The patch of target covered by this binder was mostly helical, with a few loop residues at its edges. It offered nonpolar side chains from phenylalanine, leucine and isoleucine, a scattering of serines and threonines, and several positively charged arginines. The target was an anti-sigma factor antagonist from an unclassified Streptomyces, and the binder was a 67-residue minibinder that laid two helices against it. Nothing here was measured in the lab: both the structures and the effects on binding are computational predictions.

Target sequence: MSSNVAQENVTDGPDGLVAVTTVTGDLDAGTAPAVYRRALQAISRSPLLVLDLAGTTFCDSSGFNALLRLRRRAEESGGHVALAGPPAQVTRLLTLTGGNVIFPVYSDVAEARAGLLSRAGT

Starting binder sequence: SKNEKELREILEELLELYRQLEELEESEEKDEEKEEKIDERIYELVDRLIKIDRKLRAEEAAAKDDD

Structure prediction before any mutation:
């Protein structure tokens, strides 16, 4: 019914306003550089980035540092990074490091997209 | 415990380092040397935190077995 009367409050589509980068397996010294480079490319197309962590098995100091660097790069472009679906080990790391206060964390990608679009209204 | 105290101290320092990074990001002056120094300290603290957490979990597991 609505003919898109300019009150759109959702993404135009998966390829429009929010980029998603998916991590599977370990996020550590061996994998973090490749994850960082891929996510950085996504940020260059959209500064609103969801990092889908549902398939992540482990995150260490190298992985955490990569997350912090991605956050800074997105914020330099006026955007944000949100984390979706971190498993128990990653959630514990975020709690212990205080990362849960610097990264918005959501249960899944859909909620992370919605959260980032709400924050971008500033 | 000693491990719990050290984890708390590391967290307090990490939170302060995050505030310092935010202040640098909001500043018009770029200070890449300071930013890199903060990143290095965070890396060191998180690495140490992970090791201490393993000790703490082992202590918790041993305490439950003693019940």
């Amino acid at each position: 019914m609505s003919s898109n009367v300019a009150q759109e409050n959702v993404t135009d589509g998966p390829d429009g306003l929010v980029a998603v980068t998916t991590v599977t397996g370990d996020l550590d010294a061996g994998t973090a550089p490749a994850v960082y480079r891929r996510a950085l490319q996504a940020i260059s197309r959209s500064p609103l980035l969801v990092l889908d962590l549902a398939g992540t098995t482990f995150c260490d100091s190298s992985g955490f540092n990569a997350l912090l660097r991605l956050r800074r790069r997105a914020e330099e472009s006026g955007g944000h990074v949100a984390l979706a679906g971190p498993p128990a080990q990653v959630t514990r790391l975020l709690t212990l490091t205080g990362g849960n206060v610097i990264f918005p964390v959501y249960s899944d990608v859909a909620e992370a997209r919605a959260g980032l679009l709400s924050r971008a209204g500033t | 415990s000693k491990n719990e105290k050290e984890l708390r101290e590391i967290l307090e320092e990490l939170l302060e380092l995050y505030r310092q990074l935010e202040e640098l990001e909001e500043s018009e002056e770029k200070d890449e040397e300071k930013e890199e120094k903060i990143d290095e300290r965070i890396y060191e603290l998180v690495d140490r935190l992970i090791k201490i957490d393993r000790k703490l979990r082992a202590e918790e597991a041993a305490a439950k077995d003693d019940d």

A script chose the swaps, and each variant was built on and compared with the template, meaning the best design up to that point. Swaps always refer to the binder, whose first helix included positions 11 to 25 and whose second included positions 35 to 57.

Under the Ile42Leu/Asp53Val variant, interaction with the target was predicted to be strongly disfavoured. In the template, Ile42 rested against the target's Phe64 and Leu68, while Asp53 lay against its Leu96 and formed a salt bridge with its Arg92. Valine cannot pair with a charge, and leucine branches differently from isoleucine. Either could have mattered, but the variant could not be placed reliably on the target, so its contacts were unknown.

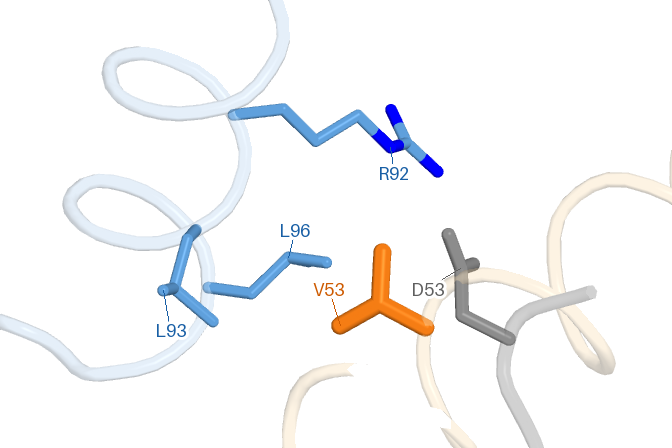
Asp53Val beside the target's Arg92, Leu93 and Leu96, with the old side chain in gray, the new one in orange and target residues in blue. These views use one predicted model apiece and draw its polar contacts as dashes; the description keeps to bonds found in a majority of the models.

With Tyr18Trp/Glu35Asp, the binder's computed affinity fell steeply. Tyr18 had nestled against the target's Phe64 and Ile102 and hydrogen-bonded to the backbone of its Thr97, and Glu35 had paired with the target's Arg72. No trustworthy pose emerged. Both swaps look mild on paper, but tryptophan needs more room than tyrosine and aspartate has a shorter reach than glutamate.

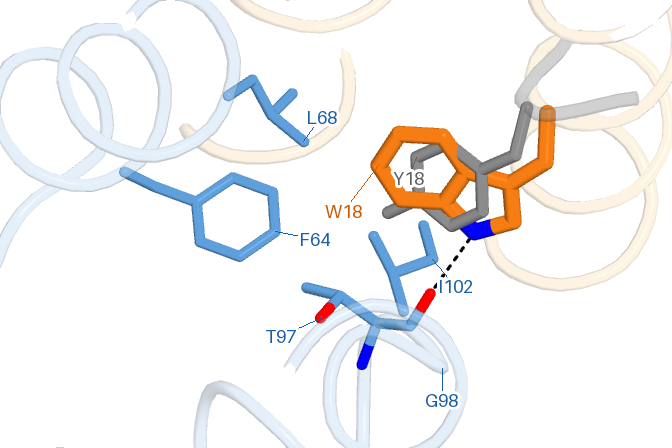
Tyr18Trp among the target's Phe64, Leu68, Thr97, Gly98 and Ile102.

According to the prediction, Asp47Phe/Arg57Ser made the binder much worse at holding the target. Asp47 had only grazed the target's Ser61, and Arg57 had leaned on the target's Arg92 despite their shared positive charge. Removing that repulsion might have seemed helpful, yet the variant's placement was uncertain, and the old contacts offered no clear explanation.

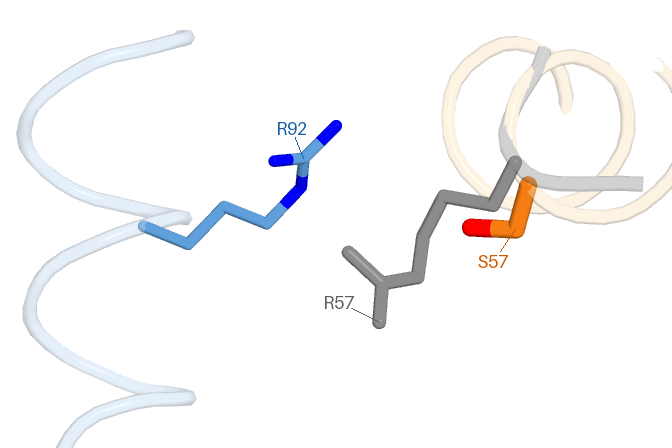
Arg57Ser near the target's Arg92, with the variant overlaid on the earlier design's pose.

Per the model, Asp47Leu/Leu49Tyr probably did severe damage to recognition of the target. Leu49 had sat against the target's Leu96 and Thr97, where a tyrosine ring may have been too bulky. Position 47 again became greasy beside the target's polar Ser61. With no dependable pose, both explanations remained guesses.

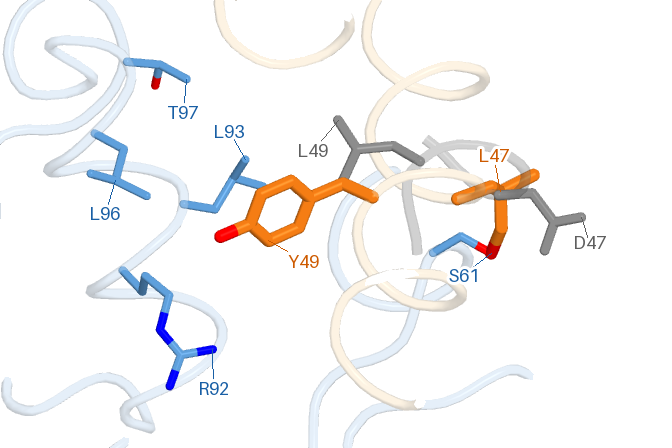
Leu49Tyr and Asp47Leu with the target's Ser61, Arg92, Leu93, Leu96 and Thr97.

Under Leu11Gly/Asp47Pro, predicted binding was heavily disfavoured. Leu11 had touched the target's Thr97, whereas glycine made no lasting contact. Pro47 settled against the target's Ser61, but the binder's Tyr43 came away from Ser61 and Ser62, and its Ile50 from Asp60. Glycine and proline both tend to destabilize helices, which could explain why the losses spread beyond the swapped positions.

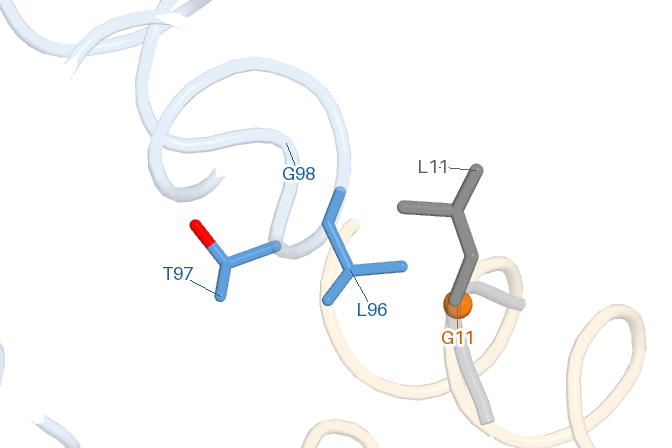
Leu11Gly next to the target's Leu96, Thr97 and Gly98.

The Ile42Met/Tyr43Ser swaps brought a large drop in modelled affinity. Met42 kept the target's Leu68 but lost its Phe64. Tyr43 had covered the target's Ser61 and Ser62, while the small serine only brushed Ser61 and Asn65. The binder's Asp47 gained a hydrogen bond to Ser61, apparently too little to make up for the thinner packing.

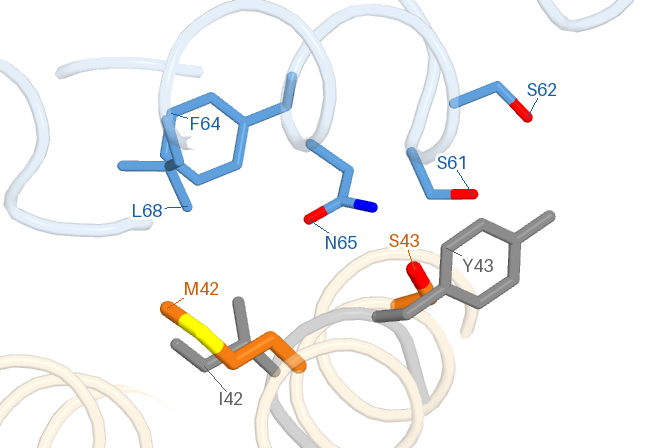
Tyr43Ser and Ile42Met facing the target's Ser61, Ser62, Phe64, Asn65 and Leu68.

The prediction for Tyr43Glu/Ile50Leu was a binder better at holding the target. Glu43 lay against the target's Ser61 and Ser62 as tyrosine had, and added a hydrogen bond to Ser62, whose hydroxyl is a natural partner for a carboxylate. Leu50 kept isoleucine's contacts with the target's Asp60 and Leu93. The new bond was a plausible source of the gain, though neither swap was tested alone. This variant became the template.

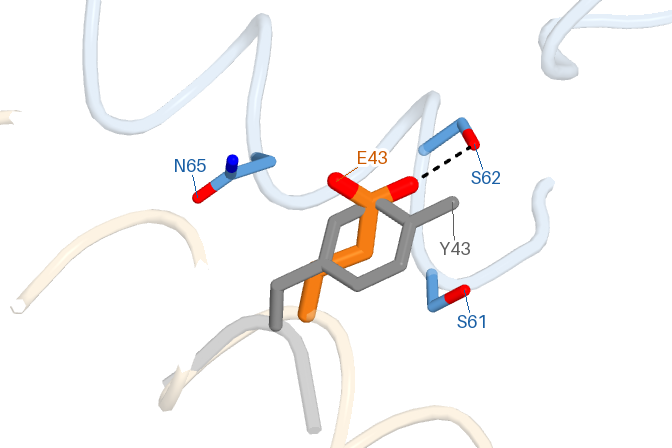
Tyr43Glu alongside the target's Ser61, Ser62 and Asn65.

Per the model, Leu21Val/Glu43Ala probably impaired recognition of the target. Alanine gave up the hydrogen bond to the target's Ser62 and scarcely reached Ser61 and Asn65. Val21 still met the target's Arg72, as leucine had. Elsewhere, the binder's Glu35 stopped packing against Arg72 and its Tyr18 picked up Leu68. Together with the earlier serine, this suggested that position 43 needed a longer side chain, and the template kept Glu43.

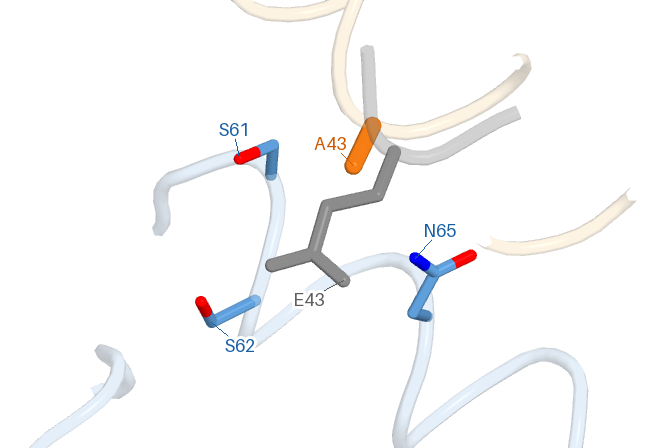
Glu43Ala opposite the target's Ser61, Ser62 and Asn65.

Under Asp39Leu/Arg57Asp, the computed interaction was strongly disfavoured. Leu39 kept a backbone hydrogen bond to the target's Asn65 but traded the salt bridge with Arg72 for packing against Leu68 and Arg69. Asp57 might have been expected to attract the target's Arg92, yet it found no stable partner. The binder's Glu36 gained a salt bridge to Arg69, and its Leu49 lost touch with Thr97. These mixed changes did not readily explain so large a drop.

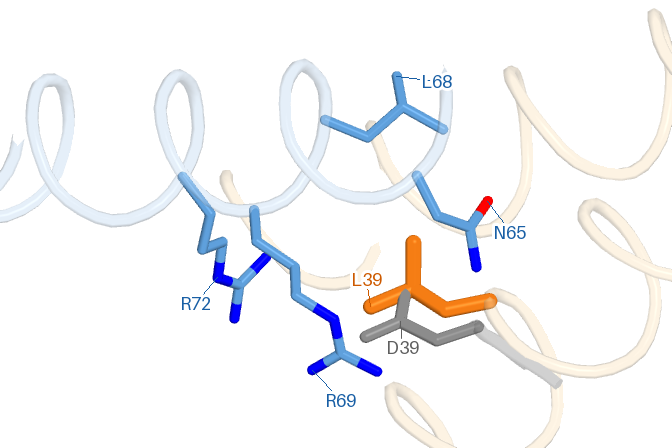
Asp39Leu with the target's Asn65, Leu68, Arg69 and Arg72.

Through Leu50Ser/Asp53His, the binder's expected affinity fell sharply, and no convincing pose was found. Serine removed most of the side chain that had rested on the target's Asp60 and Leu93, and histidine removed the negative charge facing its Arg92. Losing neighbouring nonpolar and ionic contacts together may have unmoored this end of the second helix.

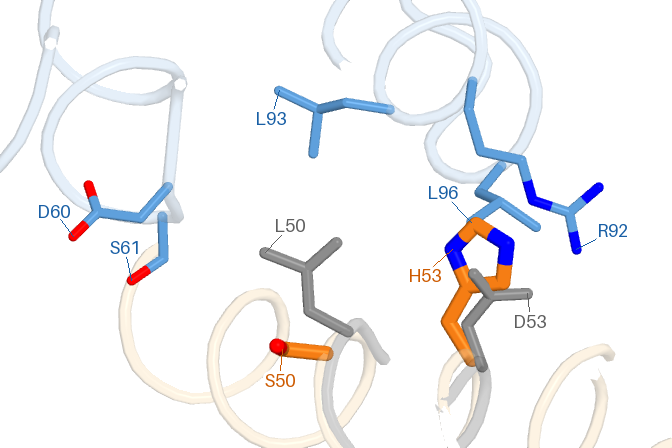
Asp53His and Leu50Ser near the target's Asp60, Ser61, Arg92, Leu93 and Leu96, with the variant overlaid on the earlier design's pose.

According to the prediction, Leu11Lys/Leu49Val improved the binder's hold on the target. Where Leu11 had touched the target's Thr97, lysine lay along Leu96 and Gly98 and hydrogen-bonded to the backbone of Thr95. Lysine can do both because it has a long hydrocarbon stem and a charged tip. The smaller Val49 kept Leu96 and released Thr97.

Along the binder's first helix, Leu15 and Tyr18 now reached the target's Gly98, and Glu22 formed a salt bridge with its Arg71. That helix seemed to have settled more closely, although the swaps' separate roles were unknown. Both were carried into the new template.

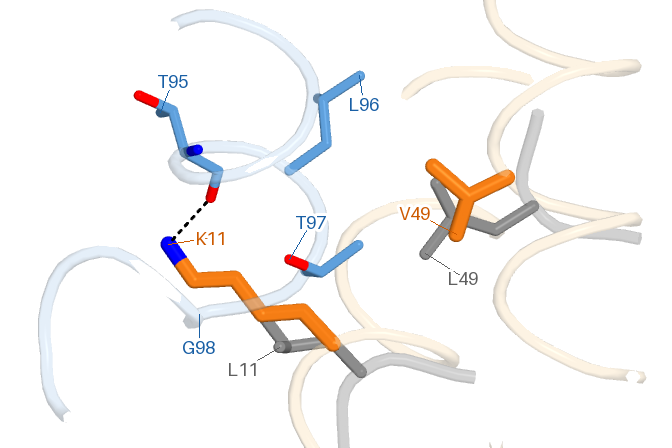
Leu11Lys and Leu49Val beside the target's Thr95, Leu96, Thr97 and Gly98.

Per the model, Tyr18Arg/Glu22Ala probably weakened recognition of the target. Arg18 preserved the hydrogen bond to the target's Thr97 backbone and the contacts with Leu68 and Ile102, but lost Phe64 and Gly98. Ala22 gave up the salt bridge to Arg71. The binder's Lys11 gained Thr97, while its Leu15 and Ile42 lost their packing. A flexible, charged chain was likely a poor substitute for a ring in this nonpolar spot, though the missing salt bridge may also have counted.

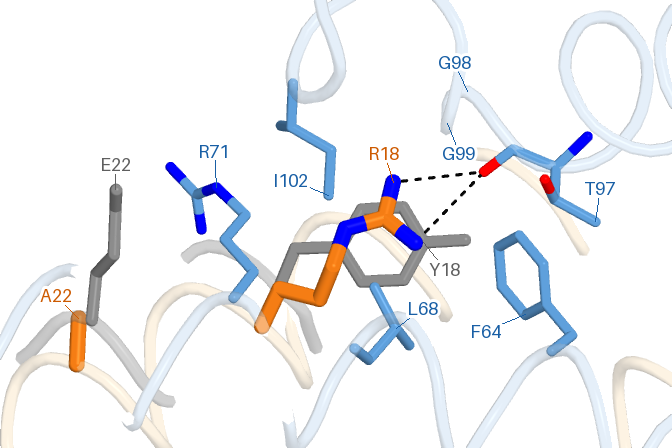
Tyr18Arg and Glu22Ala with the target's Phe64, Leu68, Arg71, Thr97, Gly98 and Ile102.

Under Glu35Lys/Arg57Lys, predicted binding was essentially unaffected, and the template stayed. Lys35 lost glutamate's salt bridge with the target's Arg72, and the binder's Glu22 lost its own with Arg71, so neither bridge appeared essential. Lys57, like arginine before it, kept a positive charge near the target's Arg92.

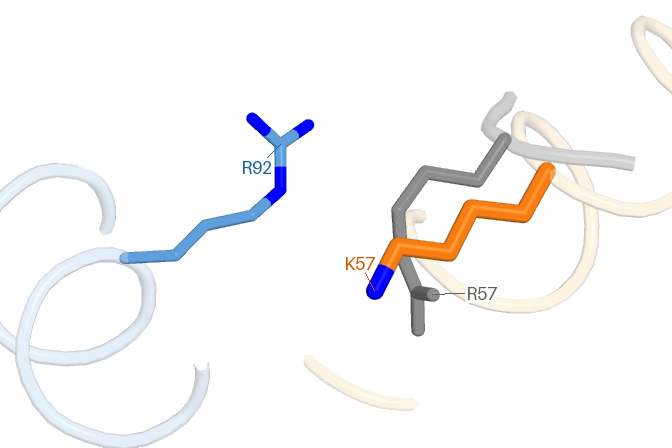
Arg57Lys close to the target's Arg92.

With Leu14Asp/Asp39Tyr, modelled affinity held about steady, so the template was retained. Leu14 had rested on the target's Thr97, which aspartate hardly touched. Tyr39 behaved much as Leu39 had, keeping the backbone bond to Asn65 and exchanging Arg72 for Leu68 and Arg69, while the binder's Glu36 again paired with Arg69. That cast suspicion on Arg57Asp for the earlier drop, although the templates and accompanying swaps differed.

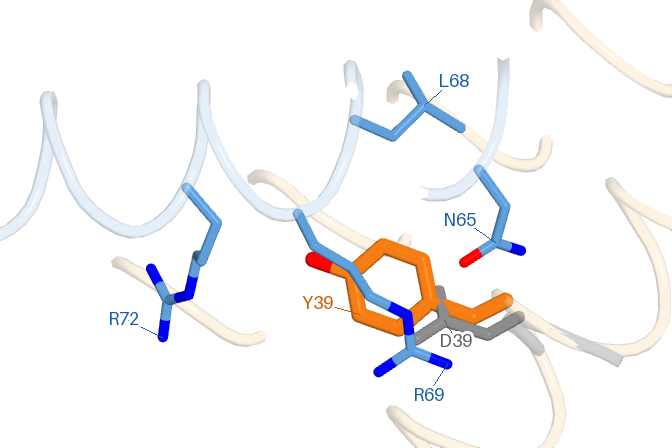
Asp39Tyr facing the target's Asn65, Leu68, Arg69 and Arg72.

According to the prediction, Glu25Lys/Ile42Thr left the binder no better or worse at holding the target, and it was not adopted. Glu25 had sat near the target's similarly charged Glu75 and Glu76, and lysine turned that repulsion into a salt bridge with Glu75. Thr42, however, only skimmed the Phe64 and Leu68 that isoleucine had pressed against. A gain and a loss may have cancelled, or both may have been small.

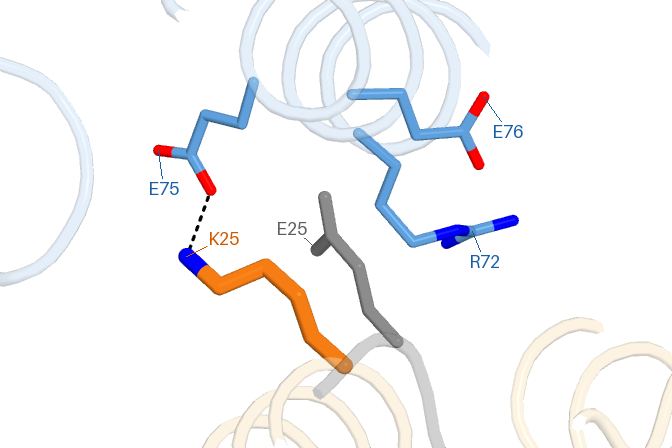
Glu25Lys near the target's Arg72, Glu75 and Glu76.

Per the model, Val49Phe/Asp53Tyr probably impaired recognition severely. Phe49 touched the target's Thr97 as well as Leu96, and Tyr53 still lay against Arg92 and Leu96, but without the salt bridge. The binder's Lys11 lost Gly98 and its Val46 lost Thr97, though its Glu25 gained a bridge to Arg71. The rings may have crowded the interface, and every variant that removed Asp53's charge had fared badly.

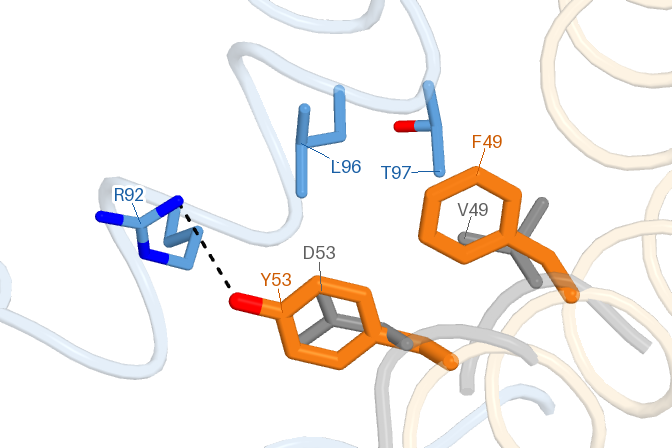
Asp53Tyr and Val49Phe against the target's Arg92, Leu96 and Thr97.

Under Lys11Ile/Tyr18Trp, the predicted interaction was strongly disfavoured. Ile11 kept the target's Leu96 but lost Gly98 and could not make lysine's hydrogen bond to Thr95. Trp18 retained most of tyrosine's contacts, including the bond to Thr97, yet both it and the binder's Leu15 came away from Gly98. Glu25 again paired with the target's Arg71. The first helix appeared to have lost its close fit against the Gly98 loop, which either swap could have caused.

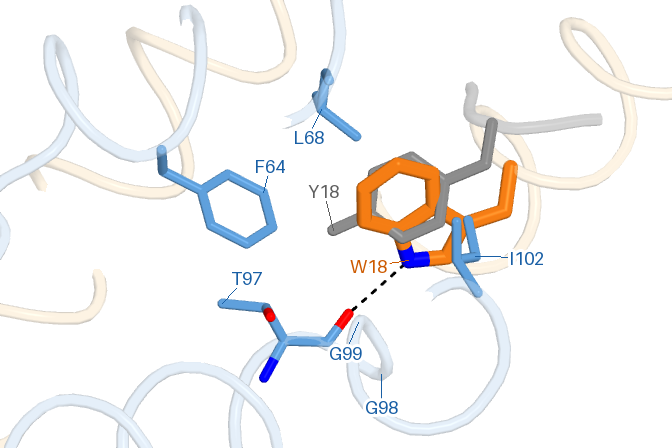
Tyr18Trp surrounded by the target's Phe64, Leu68, Thr97, Gly98, Gly99 and Ile102.

The best design overall carried Leu11Lys/Tyr43Glu/Leu49Val/Ile50Leu. It was predicted to bind far better than the starting design, and its interface was modelled with confidence.

Final binder sequence: SKNEKELREIKEELLELYRQLEELEESEEKDEEKEEKIDERIEELVDRVLKIDRKLRAEEAAAKDDD

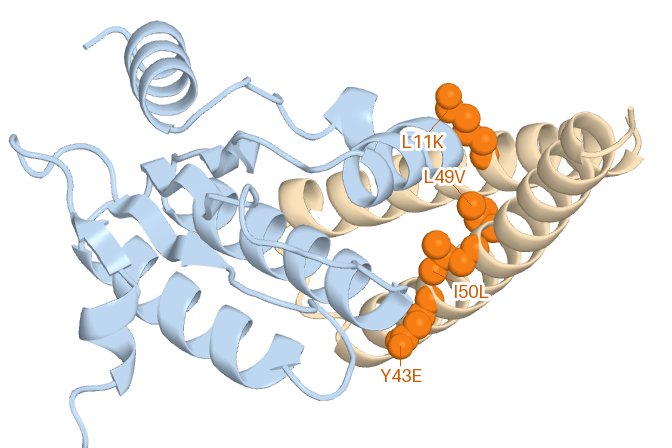
The whole final complex, with the target in pale blue, the binder in pale orange and side chains that differ from the start as orange spheres.

Because swaps always came in pairs, the lessons for single positions are inferences. The predictions favoured a nonpolar centre, with the binder's Tyr18, Ile42 and Val46 over the target's Phe64 and its neighbours, a small Val49 on Leu96, and Leu50 on Leu93. Around it they favoured polar side chains that reached a specific partner: Lys11 to the target's Thr95 backbone, Glu43 to Ser62 and Asn65, Asp47 to Ser61, and Asp53 to Arg92. Position 57 did best with a long, positive side chain, for reasons the contacts did not reveal. Positions 14, 25, 35 and 39 appeared more forgiving.

The predictions argued against replacing Tyr18 with tryptophan or arginine, putting a ring at 49, shrinking 43 or 50 to a stub, removing the charge at 47 or 53, and placing glycine or proline within the helices.